Q: The target is a cyclic nucleotide-binding domain-containing protein from Cyanobacteriota.

Target sequence: MTHKTEKALFLLGGLSDDDLSWIINKAKIEKLPPGERLIYEGRPINALYFVLSGLLTVVIGSKEDRELAQITTGEVVGEISFIDSRPPLATVKALETTQVLAISRFDLNSKLHHDSKFAARFYHGLSLCLASRMRGTIRRLGYDDLTEYEIDVLEPEEFSEQTKEFLVLAQAKFNWLVQNLRARE

Starting binder: MTKKQFKGAIKAIREILASGEDDVDKVQEIFEKHIGKVDREKVKYAVEELKKIRNNPAQTPEIKLVLGLALALRVLFADDDEGLADFAY

Predicted starting complex, target first:
Amino acid sequence: MTHKTEKALFLLGGLSDDDLSWIINKAKIEKLPPGERLIYEGRPINALYFVLSGLLTVVIGSKEDRELAQITTGEVVGEISFIDSRPPLATVKALETTQVLAISRFDLNSKLHHDSKFAARFYHGLSLCLASRMRGTIRRLGYDDLTEYEIDVLEPEEFSEQTKEFLVLAQAKFNWLVQNLRARE
Amino acid sequence: MTKKQFKGAIKAIREILASGEDDVDKVQEIFEKHIGKVDREKVKYAVEELKKIRNNPAQTPEIKLVLGLALALRVLFADDDEGLADFAY
């Protein structure tokens, strides 16, 4: 099963303090009441979202009655749009009151283009997020051992001491970010 | 998606990134060698997106492999495979 808080920590944890200050300046907190949709199947995604609290469901079908997954605090939505700009294949909607941190794709793309150090840190975090999705997929598909694939980012669930230290710092950076955004409201 | 297809996708992406191949027919041959028949329009789209990944100087080879594999899973399989739900959103 995925470690739900790890995705946000992977994306944000490699960022510098200046990077986080930039995010605070650009980000907005959005509140979704139960039933409201964050992502619509077939419509472009215009922001990267970090779930701060609440519960979202991922559904497919014309009646949105087939649940594929649930998303909660610490998870990221919209990061796949940085590798595939086609519309999402599923709808993401709130099951209960949910708060997300939203960063515009336009603002992120501009920053990535003009700040190569930010871009390197961001793409590293993006790869860790997508590797986490792949590990979840591999586990659900019932594959045995994937060490033979030589994809170190997909291996293994236990992290090195350097990775553990990274995640501790990332948690502190994430908490600081949320506190600063909520204080500004 | 089968285990064999997943292993094949990794091999295909490694080969495409290492060779720098941009020709749709040749990239389709690489995918089909490793994972069987694939839709040509999806391959055309994947070729353009893989080119962007390969050419981005902010990405290391390891990052490019992960991003390229995620792209391939999403583009070639996720439309028709609920087992790849993690790539639907």

A: All structures and outcomes here are computed predictions, untested by experiment.

Q: The first trial mutates the binder from I to V at position 10 and R to N at position 74. Weaker or stronger?

A: Weaker, as predicted. In helix 1, the shorter V10 keeps target I151 but loses Y149. In helix 4, R74 packs on target I80 and forms a salt bridge with D84; neutral N74 hydrogen-bonds to D84 but gives up both interactions. Either mutation could be responsible.

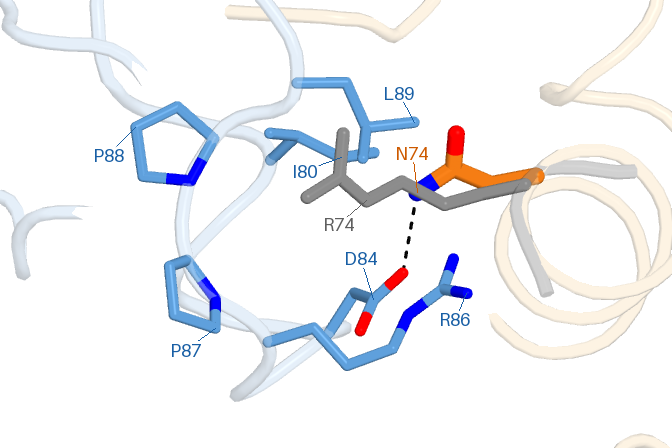
R to N at position 74 near target I80, D84 and R86, with the old side chain gray, the new orange and target residues blue. Only one of the repeated predictions is pictured each time, with dashes for its possible hydrogen bonds; the text follows the consensus of the predictions, so the two can differ.

Q: Is V to T at position 66, R to N at position 74 and A to I at position 85 bad news for binding?

A: Yes, predicted binding suffers badly, and no reliable complex emerges. The starting design, still the incumbent, rests V66 on target S127, A131 and V153, and A85 on L68. Removing the positive charge at position 74 may contribute again.

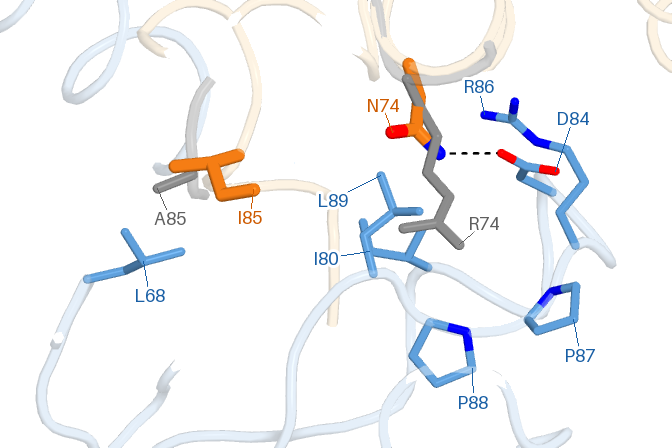
R to N at position 74 and A to I at position 85, near target D84 and L68.

Q: Is V to L at position 66 with E to Q at position 82 neutral?

A: No, it is predicted to be detrimental. The larger L66 adds contacts with target M134 and L154, but Q82, in helix 5, trades a salt bridge with target R66 for packing on L141. The extra packing may not repay the lost charge pair.

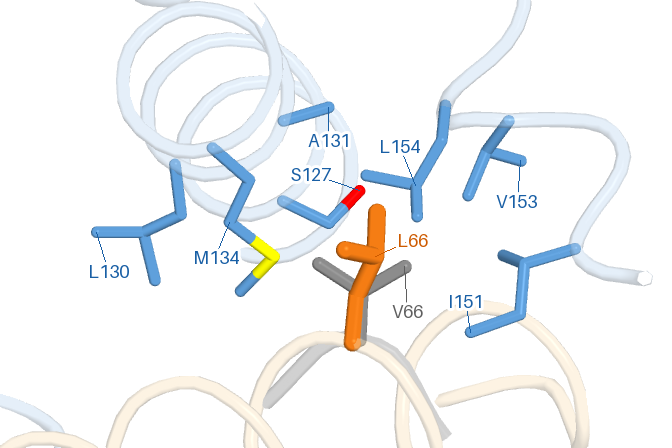
V to L at position 66, near target A131, M134 and L154.

Q: How does V to A at position 66 with L to M at position 84 fare?

A: Far worse in the prediction. A66 only grazes the target where valine packed against S127, A131 and V153. Binder position 84 hardly engages either way, so lost bulk at 66 is the likelier cause, though binder E82 also loses its salt bridge.

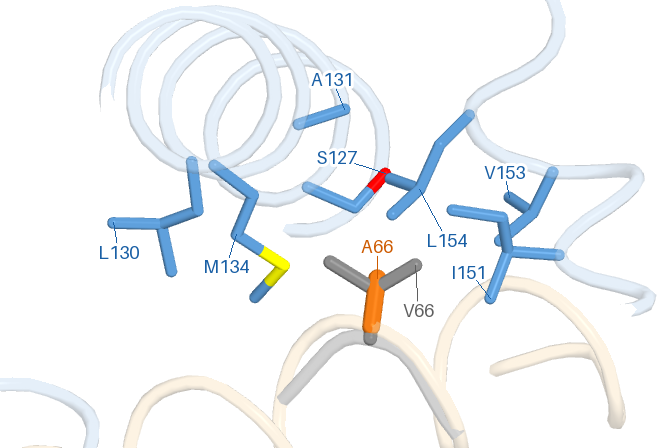
V to A at position 66, near target S127, A131 and V153.

Q: Does F to L at position 6 with D to Y at position 86 give the target a stronger partner?

A: No, a weaker one is predicted. L6 keeps target I138 and Y149 but misses L146. Y86 spreads across target A69, R133, T137 and R140, yet sacrifices aspartate's hydrogen bonding to T137 and salt bridge with R140.

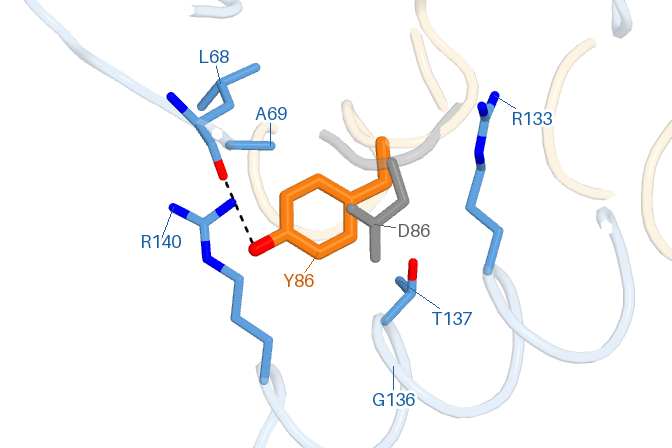
D to Y at position 86, near target R133, T137 and R140.

Q: Weaker or stronger with K to R at position 11 and A to I at position 85?

A: Predicted stronger, and this becomes the incumbent. Neither residue at binder position 11 holds a steady contact. I85 keeps target L68 and also reaches V58, so better coverage of these hydrophobic strand residues plausibly explains the gain.

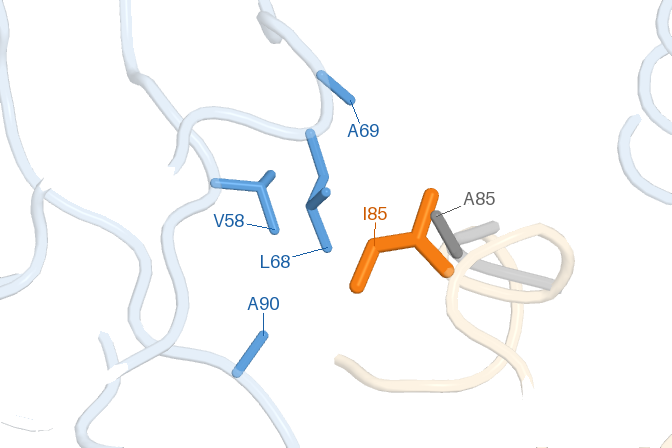
A to I at position 85, near target V58 and L68.

Q: Does binding suffer with F to L at position 6, E to D at position 49 and A to L at position 58?

A: Yes, a large drop is predicted. L6 retains only target I138, and L58, in a loop, shifts from target A119 to S116. D49 hydrogen-bonds to target S85 but brings its negative charge close to D84, which may repel it. Binder Y45 also loses its hold on D84.

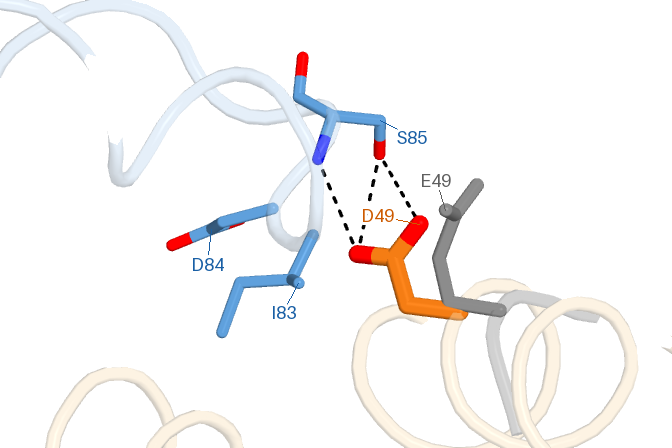
E to D at position 49, near target D84 and S85.

Q: Is it neutral to change F to D at position 6, R to I at position 74 and I to Q at position 85?

A: No, it is modelled as severely detrimental, with no dependable binding arrangement. The chemistry looks mismatched throughout: polar side chains replace those packing on target I138 and L68, while a hydrophobic one replaces the partner of acidic D84.

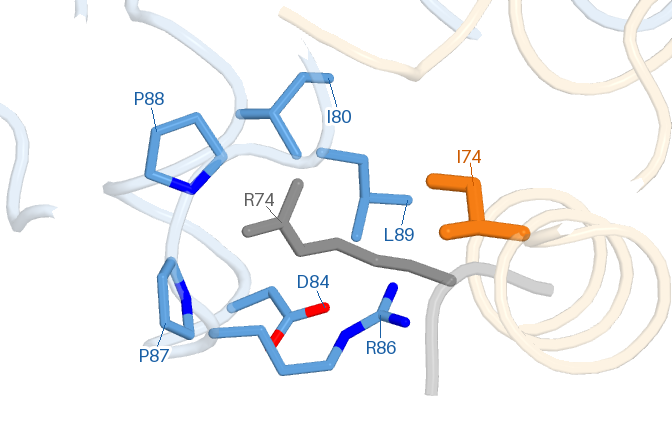
R to I at position 74, near target I80 and D84.

Q: How does the binder fare with D to E at position 86, F to A at position 87 and A to F at position 88?

A: Better in the prediction, making it the new incumbent. The aromatic ring effectively moves along helix 5: F87 packed on target M134, whereas F88 covers I80, L130 and M134. E86 rests on target A69, without the salt bridge to R140. Fuller hydrophobic packing may outweigh that loss, but no mutation is tested alone.

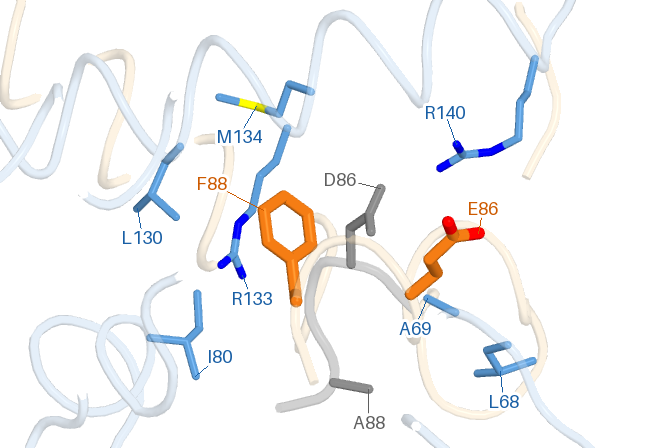
D to E at position 86 and A to F at position 88, near target A69, I80, L130 and M134.

Q: Do E to K at position 49 and V to T at position 66 make a stronger partner?

A: No, an equivalent one is predicted, so the incumbent stays. K49 hydrogen-bonds to target S85, which glutamate only brushed. T66, similar in shape to valine, keeps target S127 and A131 and hydrogen-bonds to the V153 backbone. Threonine therefore seems tolerable here.

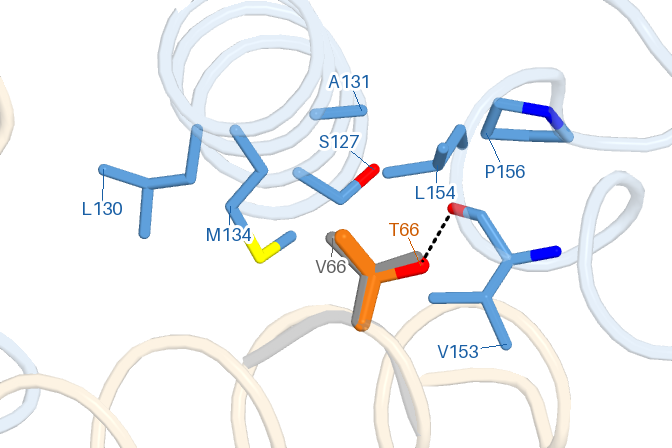
V to T at position 66, near target S127, A131 and V153.

Q: R to L at position 11 and Y to D at position 45: weaker or stronger?

A: Predicted much weaker, with no trustworthy placement on the target. R11 has no stable contact to lose, but Y45, in helix 3, packs on target D84 and R86 and hydrogen-bonds to their loop. Aspartate removes the ring and probably repels D84.

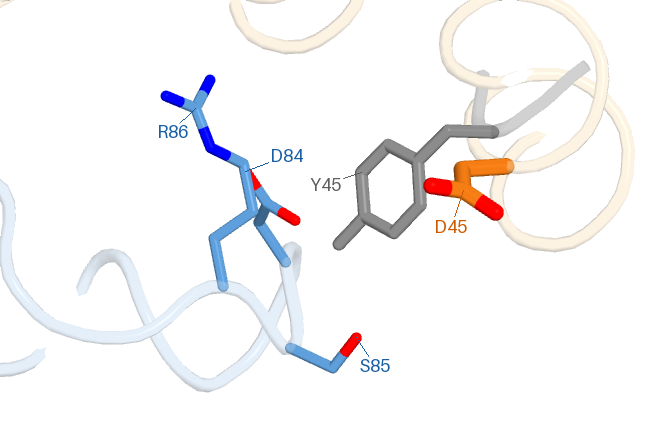
Y to D at position 45, near target D84, S85 and R86.

Q: Is E to Y at position 49, R to K at position 74 and V to I at position 75 bad news?

A: Yes, predicted binding falls sharply, and the complex is uncertain. Lysine keeps the charge but may not reproduce how R74 bonds to both target D84 and the P87 backbone. Added bulk at 49 and 75, previously marginal contacts, could also crowd that loop.

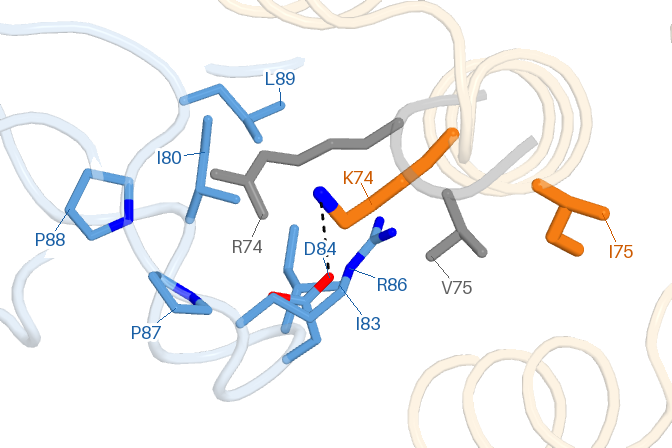
R to K at position 74 and V to I at position 75, near target D84, R86 and P87.

Q: Are A to I at position 58 and V to E at position 75 neutral together?

A: No, the prediction is detrimental. I58 keeps target A119 and A120 and adds S116. E75 gains a salt bridge with target R86, but both it and binder E49 now lie near D84. Repulsion may outweigh the gains, and helix 1 also loses packing.

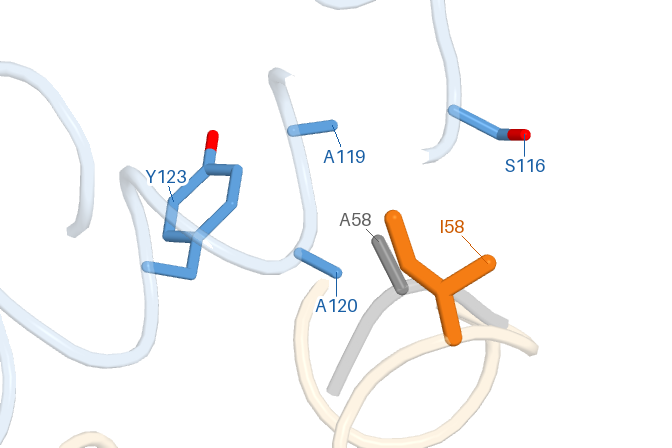
A to I at position 58, near target S116, A119 and A120.

Q: How do I to L at position 10, R to S at position 14 and Y to E at position 45 fare?

A: Far worse by prediction, without a convincing bound structure. In the incumbent, I10 packs on target I151 and R14 only skims E150. Again an acid replaces Y45 beside target D84, making that the leading suspect.

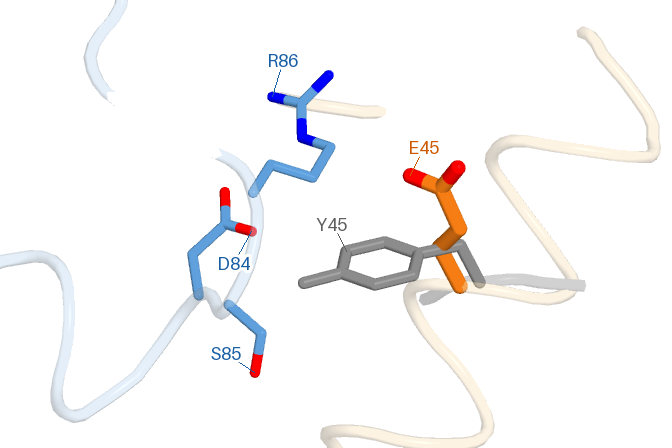
Y to E at position 45 near target D84 and R86, with the variant overlaid on the earlier design's pose.

Q: Do E to L at position 82 and F to I at position 88 yield a stronger partner?

A: No, a much weaker one is expected, with no reliable fit. Leucine cannot replace the salt bridge from E82 to target R66, and isoleucine may be too short to span target I80, L130 and M134.

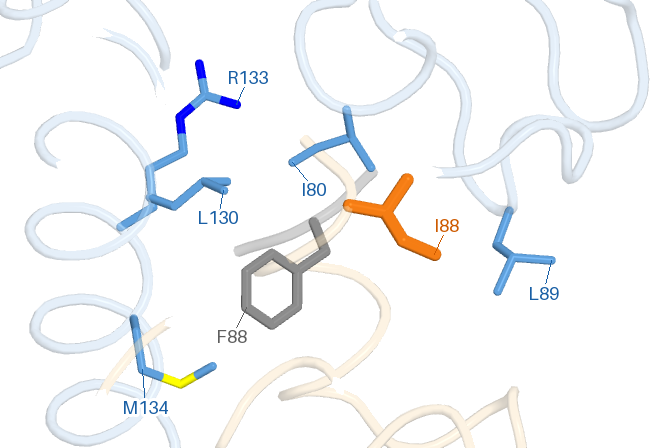
F to I at position 88, near target I80, L130 and M134.

Q: Weaker or stronger with E to K at position 49, Q to I at position 59 and G to E at position 83?

A: Neither, in the prediction, and the incumbent stays. K49 again bonds to target S85, and I59 packs on Y123 as glutamine did. E83 swaps a backbone hydrogen bond to target R140 for a salt bridge. Binder K3 and K7 lose packing, perhaps offsetting the gains.

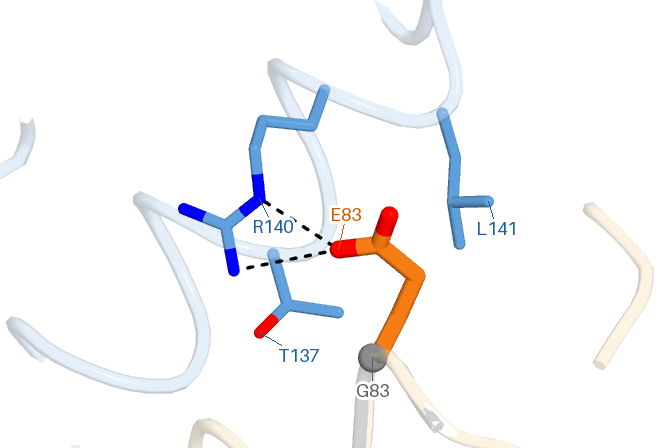
G to E at position 83, near target R140 and L141.

Q: Does binding suffer with R to K at position 11, G to D at position 83 and A to F at position 87?

A: Yes, predicted binding declines. K11 makes no steady contact, D83 pairs with target R140, and F87 adds packing on R133. Helix 1 loses packing, but it did so in the previous trial too, so the contacts leave this decline unexplained.

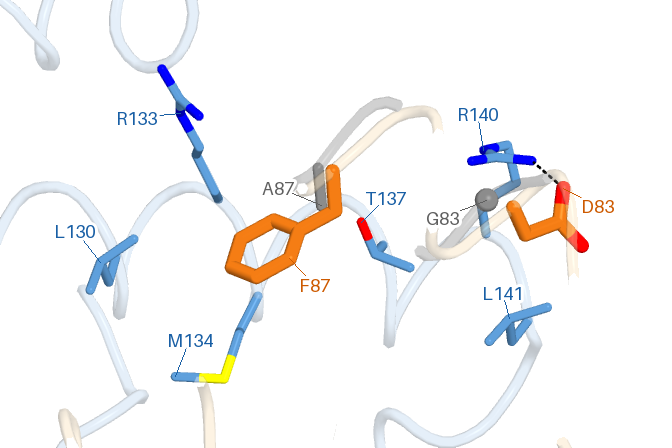
A to F at position 87 and G to D at position 83, near target R133 and R140.

Q: Which design is best overall?

A: The incumbent from trial 9, predicted to bind far better than the start. It carries K to R at position 11, A to I at position 85, D to E at position 86, F to A at position 87 and A to F at position 88.

Final binder: MTKKQFKGAIRAIREILASGEDDVDKVQEIFEKHIGKVDREKVKYAVEELKKIRNNPAQTPEIKLVLGLALALRVLFADDDEGLIEAFY

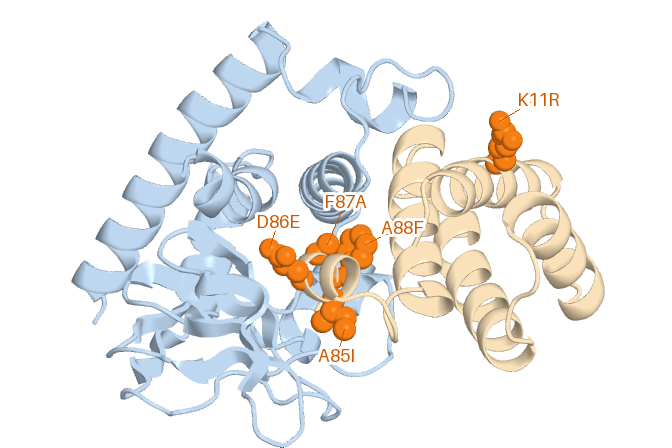
The final complex, with the target pale blue, the binder pale orange and side chains differing from the start as orange spheres.

Q: What does this target want from a binder?

A: The predictions favor hydrophobic coverage: binder I85 against target L68, an aromatic F88 across I80, L130 and M134, and F6 against I138. Binder I63, L67, A70 and L71, never varied, line the target's helices, while position 66 seems to suit something valine-sized.

Among polar contacts, they favor binder R74 and Y45 at the target's D84 loop, and E82 opposite target R66. They argue against acids near target D84, replacing R74, and shrinking positions 6, 66 or 88. Extra contacts alone do not ensure a predicted gain, and because the mutations come in groups, each preference remains an inference.